Student: The target is peptidyl-tRNA hydrolase, with this sequence: MVLVVRSDIPMGKGKTASQCAHAAVECYRQAVDNKKYQQLYETWLLQGQPKIVLRVADEEHLMSLARNARNAGLIIAIIKDAGRTQLVPGTVSALGIGPGPKEIIDELTNNLRLL

The starting minibinder is: NIAEENLQKLVNALEDASKRRRKFVKKMGKKAMSKVKKATLKTAKKKGIDLSDPEGIIKGFFVLREILNEAVRKYEEAAAQ

Folding the sequences together gives this model.
Amino acid sequence: MVLVVRSDIPMGKGKTASQCAHAAVECYRQAVDNKKYQQLYETWLLQGQPKIVLRVADEEHLMSLARNARNAGLIIAIIKDAGRTQLVPGTVSALGIGPGPKEIIDELTNNLRLL
Amino acid sequence: NIAEENLQKLVNALEDASKRRRKFVKKMGKKAMSKVKKATLKTAKKKGIDLSDPEGIIKGFFVLREILNEAVRKYEEAAAQ
């Protein structure tokens, strides 16, 4: 599982952590709710639920990554801000990808830096 | 059909993820990509991979990546001569 935040918006550590947590919970909820993904999330669970937080430059790069992950058959979660920060309500702030095969996620995210 | 649509989605994801793949597609064009897609479908059929299913799409990603990466390597070798 990879969690992606934008580096072009100012989010405090607490907000960043909560948005990443939201993305992870939503990804897991989708995986549990769909029998077609059961083997993918069970493999991730057996591996110890690995999560990596990455950054992208802006919303365009975040949405492009989301599209590529969806096209590869991965679960994605797009997290929008509810307007409780200085951000405009509905601002895309975080992306969750997976759970899924590490090699596919790495292929799509190999050029991204850690948060 | 659904399998062909999903194969095209896999192509888009792999192409967008790599400058090398984007350059290959730009230079070699639709004919080369048609060959890569046909080879992918043939291999998926032999392996019993169902590209209309999420698990099958995941397996198909690995099949396509291998075939596409080989095509890219051959193009780059020819271009370097």

Tutor: All structures and binding outcomes here are computed predictions, not laboratory measurements.

Student: What does Lys9Leu + Ala17Ser do in the binder? Lys9 rests against target Asn71, and Ala17 against target Leu108.

Tutor: The mutant ranks worse. Both new residues keep those partners, but binder Ile58 loses contact with target Ile104. This pairing alone cannot show which mutation is responsible.

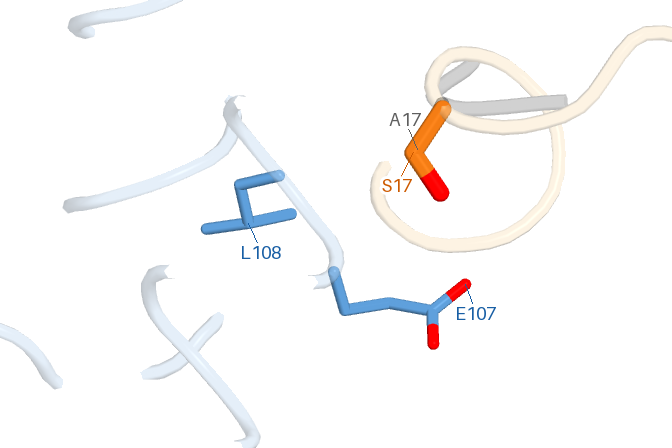
Ala17Ser beside target Glu107 and Leu108, with the old side chain gray, the new one orange and target residues blue. Here and below, any dashes link polar atoms that lie close in one sampled model; some don't hold up in repeat predictions, and the text doesn't count them.

Student: And Asp16Asn? Asp16 hydrogen-bonds to target Ser64 and Asn68.

Tutor: It ranks about the same, so the parent sequence stays. Asn16 keeps only the bond to Asn68, suggesting that the charge and the Ser64 bond matter little.

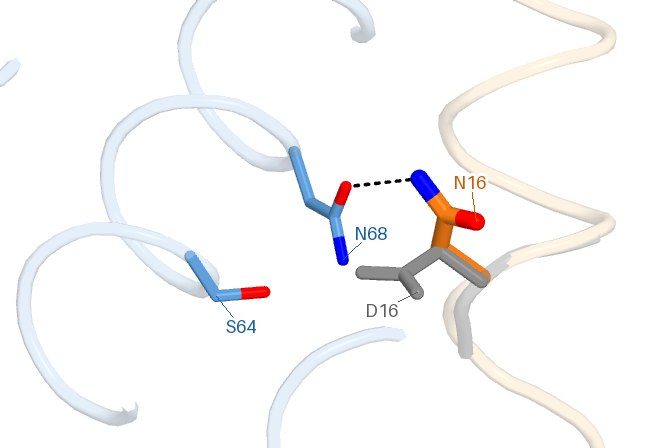
Asp16Asn with target Ser64 and Asn68.

Student: What about Asn12Ile + Ile57Tyr? Asn12 grazes target Asn68 and Asn71, while Ile57 brushes target Asn71, Ala72 and Gly73.

Tutor: That ranks far worse, with no reliable placement of the binder. Tyrosine may be too bulky there, or losing polar Asn12 may hurt.

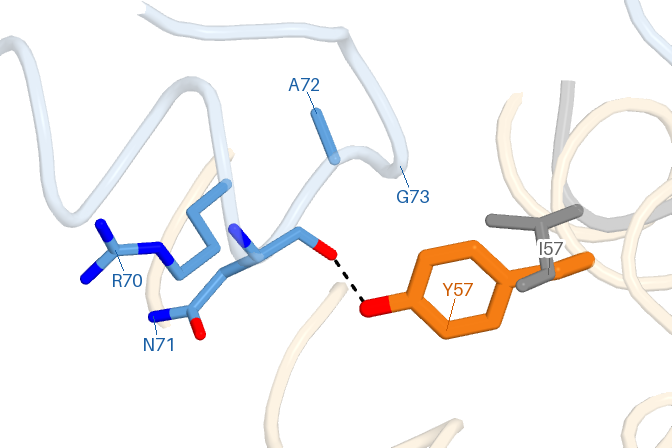
Ile57Tyr near target Arg70, Asn71, Ala72 and Gly73.

Student: How does Leu10Phe + Asp16Asn fare? Leu10 sits against target Ala72, and Asp16 bonds to target Ser64 and Asn68.

Tutor: It ranks far worse, and its pose is uncertain. Asp16Asn alone is neutral, which points to Leu10Phe. An aromatic ring probably crowds the space by Ala72.

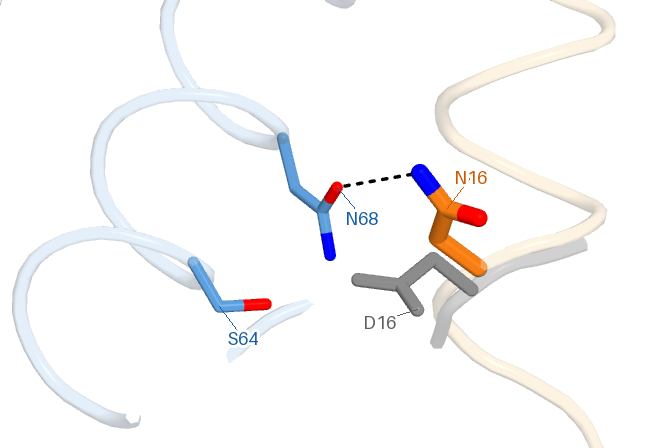
Asp16Asn beside target Ser64 and Asn68.

Student: And Phe61Met + Arg65Trp? Phe61 lies against target Ala72, Ile104 and Glu107, while Arg65 forms salt bridges with target Glu103 and Glu107.

Tutor: This mutant ranks far worse, without a dependable model of the complex. Tryptophan cannot replace the charge pairing, and methionine lacks the broad ring, so either could contribute.

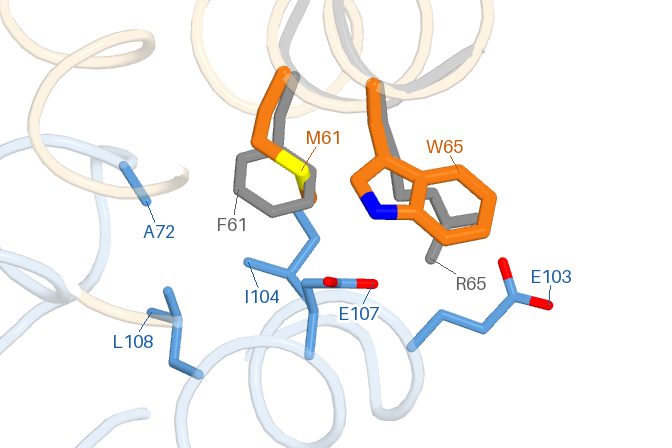
Phe61Met + Arg65Trp overlaid on the parent's pose, near target Ala72, Glu103, Ile104 and Glu107.

Student: What does Ala17Ser do alone, at the contact with target Leu108?

Tutor: It ranks better and becomes the parent sequence. Ser17 still touches Leu108, so the contacts don't explain the gain. The result does implicate Lys9Leu in the earlier pair, perhaps because lysine suits the target's polar Asn71 better.

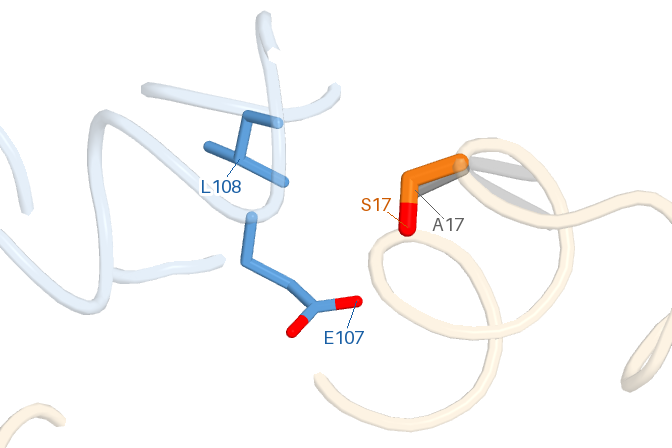
Ala17Ser with target Glu107 and Leu108.

Student: What about Phe61Leu + Phe62Ala? Phe61 covers target Ala72, Ile104 and Glu107, and Phe62 meets target Glu103 and Ile104.

Tutor: The pair ranks far worse, leaving the binder's position unresolved. Shrinking both side chains probably strips too much hydrophobic cover from Ile104.

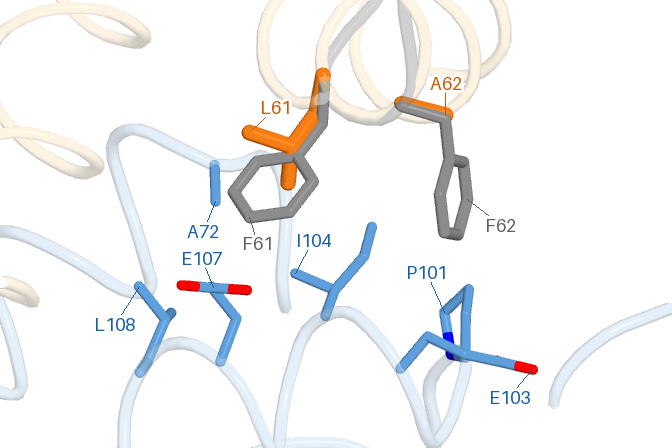
Phe61Leu + Phe62Ala overlaid on the parent's pose, near target Ala72, Glu103, Ile104 and Glu107.

Student: And Phe61Trp, enlarging the ring at that same patch?

Tutor: The ranking hardly moves, and Phe61 stays. Tryptophan keeps the old partners and adds target Leu108, but binder Leu14 loses target Glu107 and binder Ser17 loses Leu108. The gain and losses may cancel.

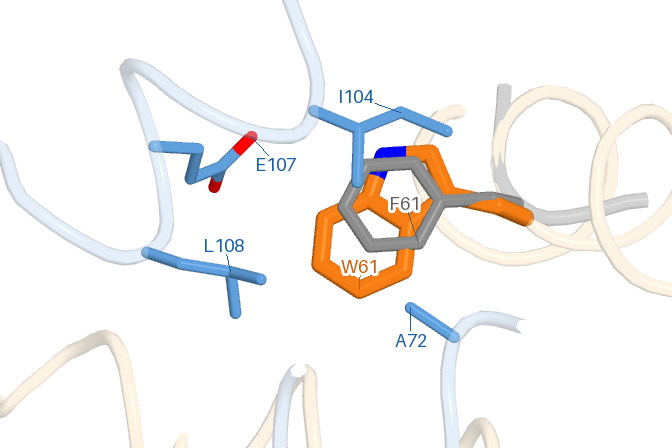
Phe61Trp among target Ala72, Ile104, Glu107 and Leu108.

Student: How about Asp16Thr + Ser17Lys? Asp16 bonds to target Ser64 and Asn68, and Ser17 touches target Leu108.

Tutor: It ranks far worse, with no trustworthy pose. Lysine may not fit where alanine and serine do, and branched threonine may weaken the helix.

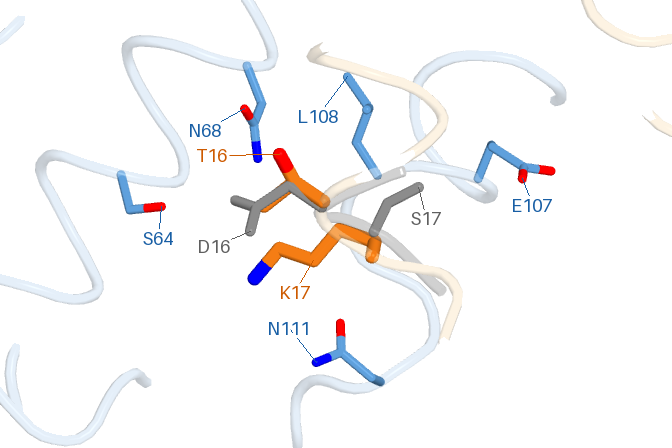
Asp16Thr + Ser17Lys near target Ser64, Asn68, Glu107 and Leu108.

Student: What happens with Glu55Ile + Phe62Leu? Glu55 has no consistent partner, and Phe62 leans on target Glu103 and Ile104.

Tutor: This ranks far better, and both mutations enter the parent sequence. Ile55 meets target Lys36 and Tyr37, while Leu62 keeps the ring's partners. Binder Ser17 trades target Leu108 for a hydrogen bond to target Glu107. The binder's Asp53 takes over from its Pro54 against Lys36, and its Ile57 reaches target Ala72. Added nonpolar contact at 55 or a closer fit at 62 could explain the gain.

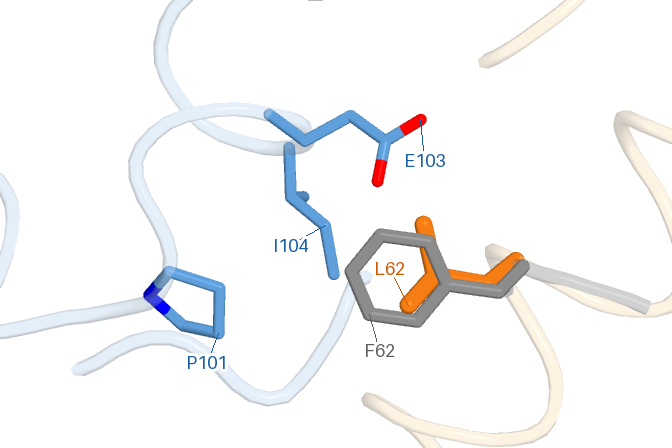
Phe62Leu with target Pro101, Glu103 and Ile104.

Student: And Ile55Glu + Ile58Pro? Ile55 contacts target Lys36 and Tyr37, and Ile58 nestles among target Gly73, Leu74, Pro101 and Ile104.

Tutor: It ranks about level and is not kept. Glu55 still touches Lys36, but Pro58 only skims the target, binder Asp53 loses its salt bridge to Lys36, and binder Ile57 leaves Gly73. The contacts don't explain why this costs so little.

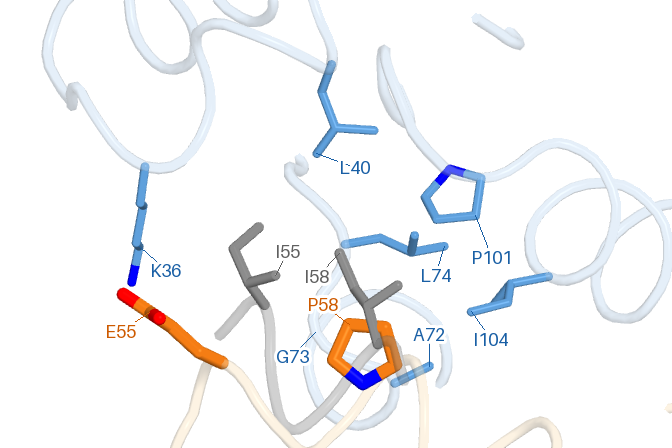
Ile55Glu + Ile58Pro near target Lys36, Gly73, Leu74, Pro101 and Ile104.

Student: What of Phe61Lys + Arg65Glu? Phe61 now touches target Ala72, Ile104, Glu107 and Leu108, and Arg65 pairs with target Glu103 and Glu107.

Tutor: The mutant ranks far worse and cannot be placed with confidence. Both changes plausibly hurt, one putting charge on a largely hydrophobic patch, the other setting an acid against acids.

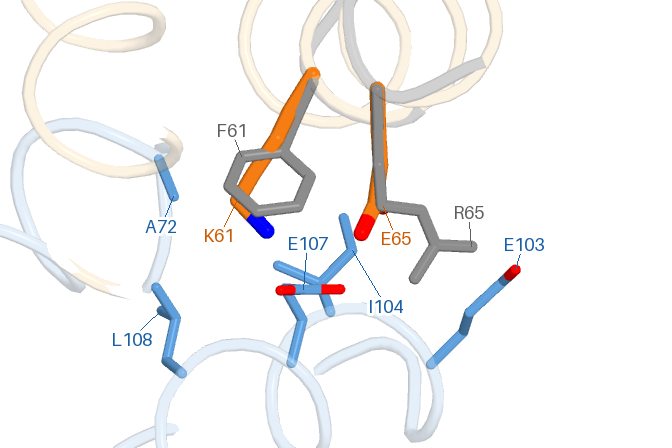
Phe61Lys + Arg65Glu overlaid on the parent's pose, near target Glu103, Ile104, Glu107 and Leu108.

Student: And Ile55Glu + Leu62Val? Ile55 lies on target Lys36 and Tyr37, and Leu62 on target Glu103 and Ile104.

Tutor: That ranks far worse. Glu55 just brushes target Gln39, and Val62 retains only Ile104. Binder Leu14 and Ser17 lose target Glu107, and binder Pro54 replaces Asp53 against Lys36. Since Ile55Glu is tolerated alongside Ile58Pro, valine is the likelier cause, perhaps being too short.

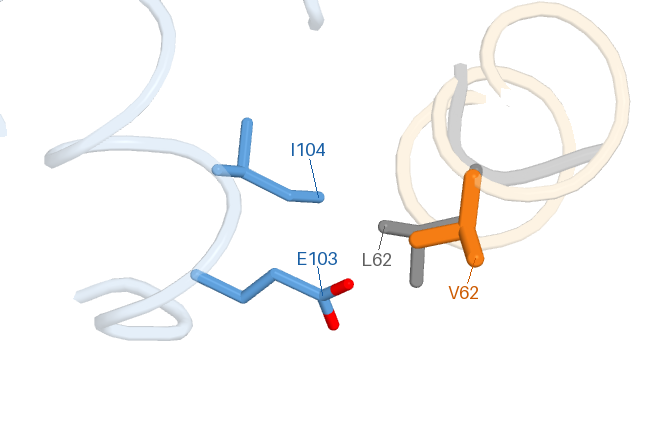
Leu62Val with target Glu103 and Ile104.

Student: How does Leu10Val + Arg65Glu do? Leu10 touches target Ala72, and Arg65 bridges target Glu103 and Glu107.

Tutor: It ranks far worse, with no clear docking arrangement. Charge repulsion at 65 is a reasonable suspect, though the shorter valine may also matter.

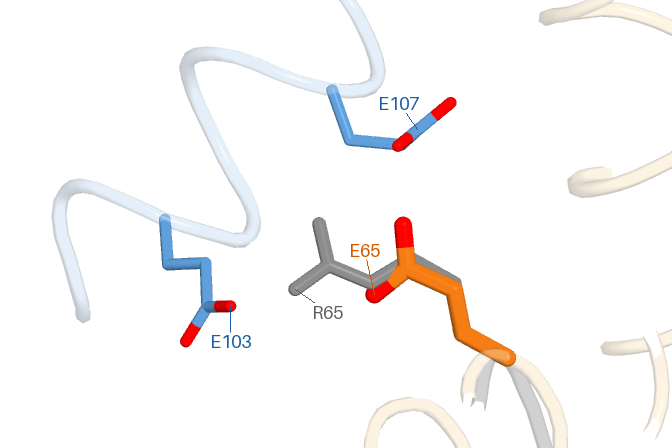
Arg65Glu overlaid on the parent's pose, beside target Glu103 and Glu107.

Student: What about Leu14Lys? Leu14 rests against target Glu107.

Tutor: This ranks far worse, even though Lys14 forms a salt bridge with Glu107. Binder Ser17 loses its hydrogen bond there and returns to target Leu108, while binder Leu62 and Arg65 lose packing against target Glu103. The new charge pair apparently cannot repay the disturbed fit.

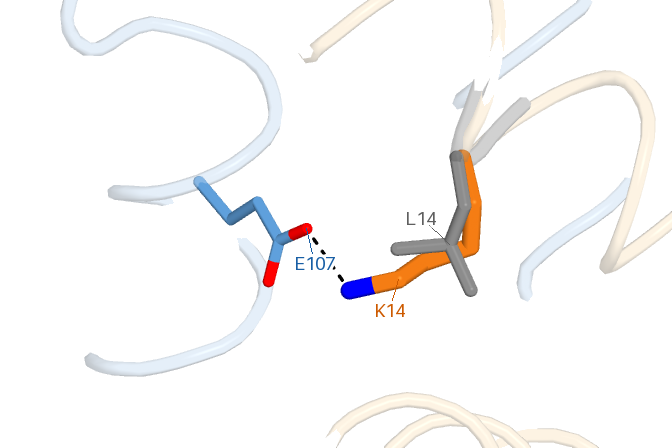
Leu14Lys beside target Glu107.

Student: And Lys23Arg + Ile58Met? Lys23 has no stable target contact, while Ile58 touches target Gly73, Leu74, Pro101 and Ile104.

Tutor: The pair ranks better and is carried forward. Met58 keeps those partners and adds target Tyr37 and Leu40, while Arg23 gains none. The longer, flexible methionine probably fills this hydrophobic patch more fully, though neither mutation appears alone.

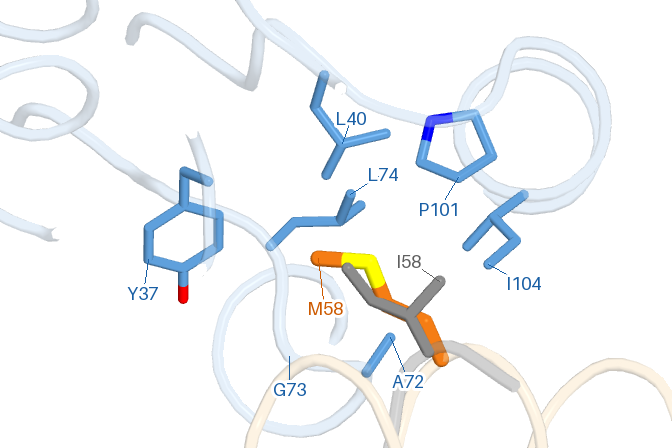
Ile58Met among target Tyr37, Leu40, Gly73, Leu74, Pro101 and Ile104.

Student: Which design is best overall?

Tutor: The one carrying Ala17Ser + Lys23Arg + Glu55Ile + Ile58Met + Phe62Leu, which ranks far better than the start and has a confidently predicted interface: NIAEENLQKLVNALEDSSKRRRRFVKKMGKKAMSKVKKATLKTAKKKGIDLSDPIGIMKGFLVLREILNEAVRKYEEAAAQ

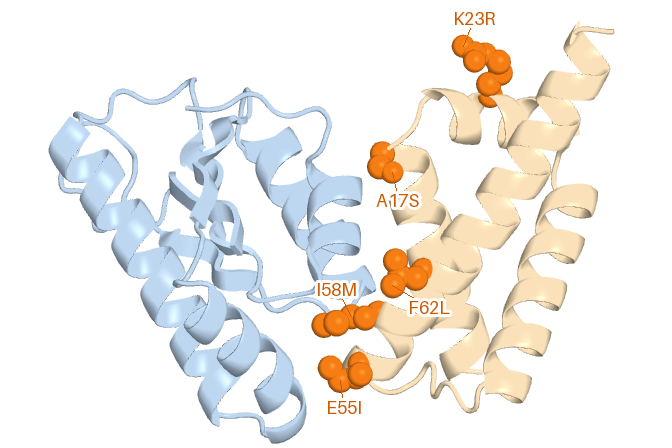
The final complex, with the target pale blue, the binder pale orange and the changed side chains as orange spheres.

Student: So what does this target want from a binder?

Tutor: The predictions favor hydrophobic cover around target Ile104: an aromatic ring at binder position 61, leucine at 62 and methionine at 58. Binder Ile55 extends that cover to target Lys36 and Tyr37. The choices at 55, 58 and 62 rest on paired mutations, and 55 and 58 tolerate at least one joint change.

They also favor binder Arg65 facing target Glu103 and Glu107, with binder Arg21 adding a salt bridge to Glu107. Along the binder's first helix, they prefer lysine at 9, leucines at 10 and 14, hydrogen-bonding aspartate or asparagine at 16, and a small serine at 17.

The clearest things to avoid are lysine at 14, phenylalanine at 10 and leucine at 9. Less certainly, the predictions also disfavor losing the ring at 61, a short side chain at 62, losing the positive charge at 65, and extra bulk at 17 or 57.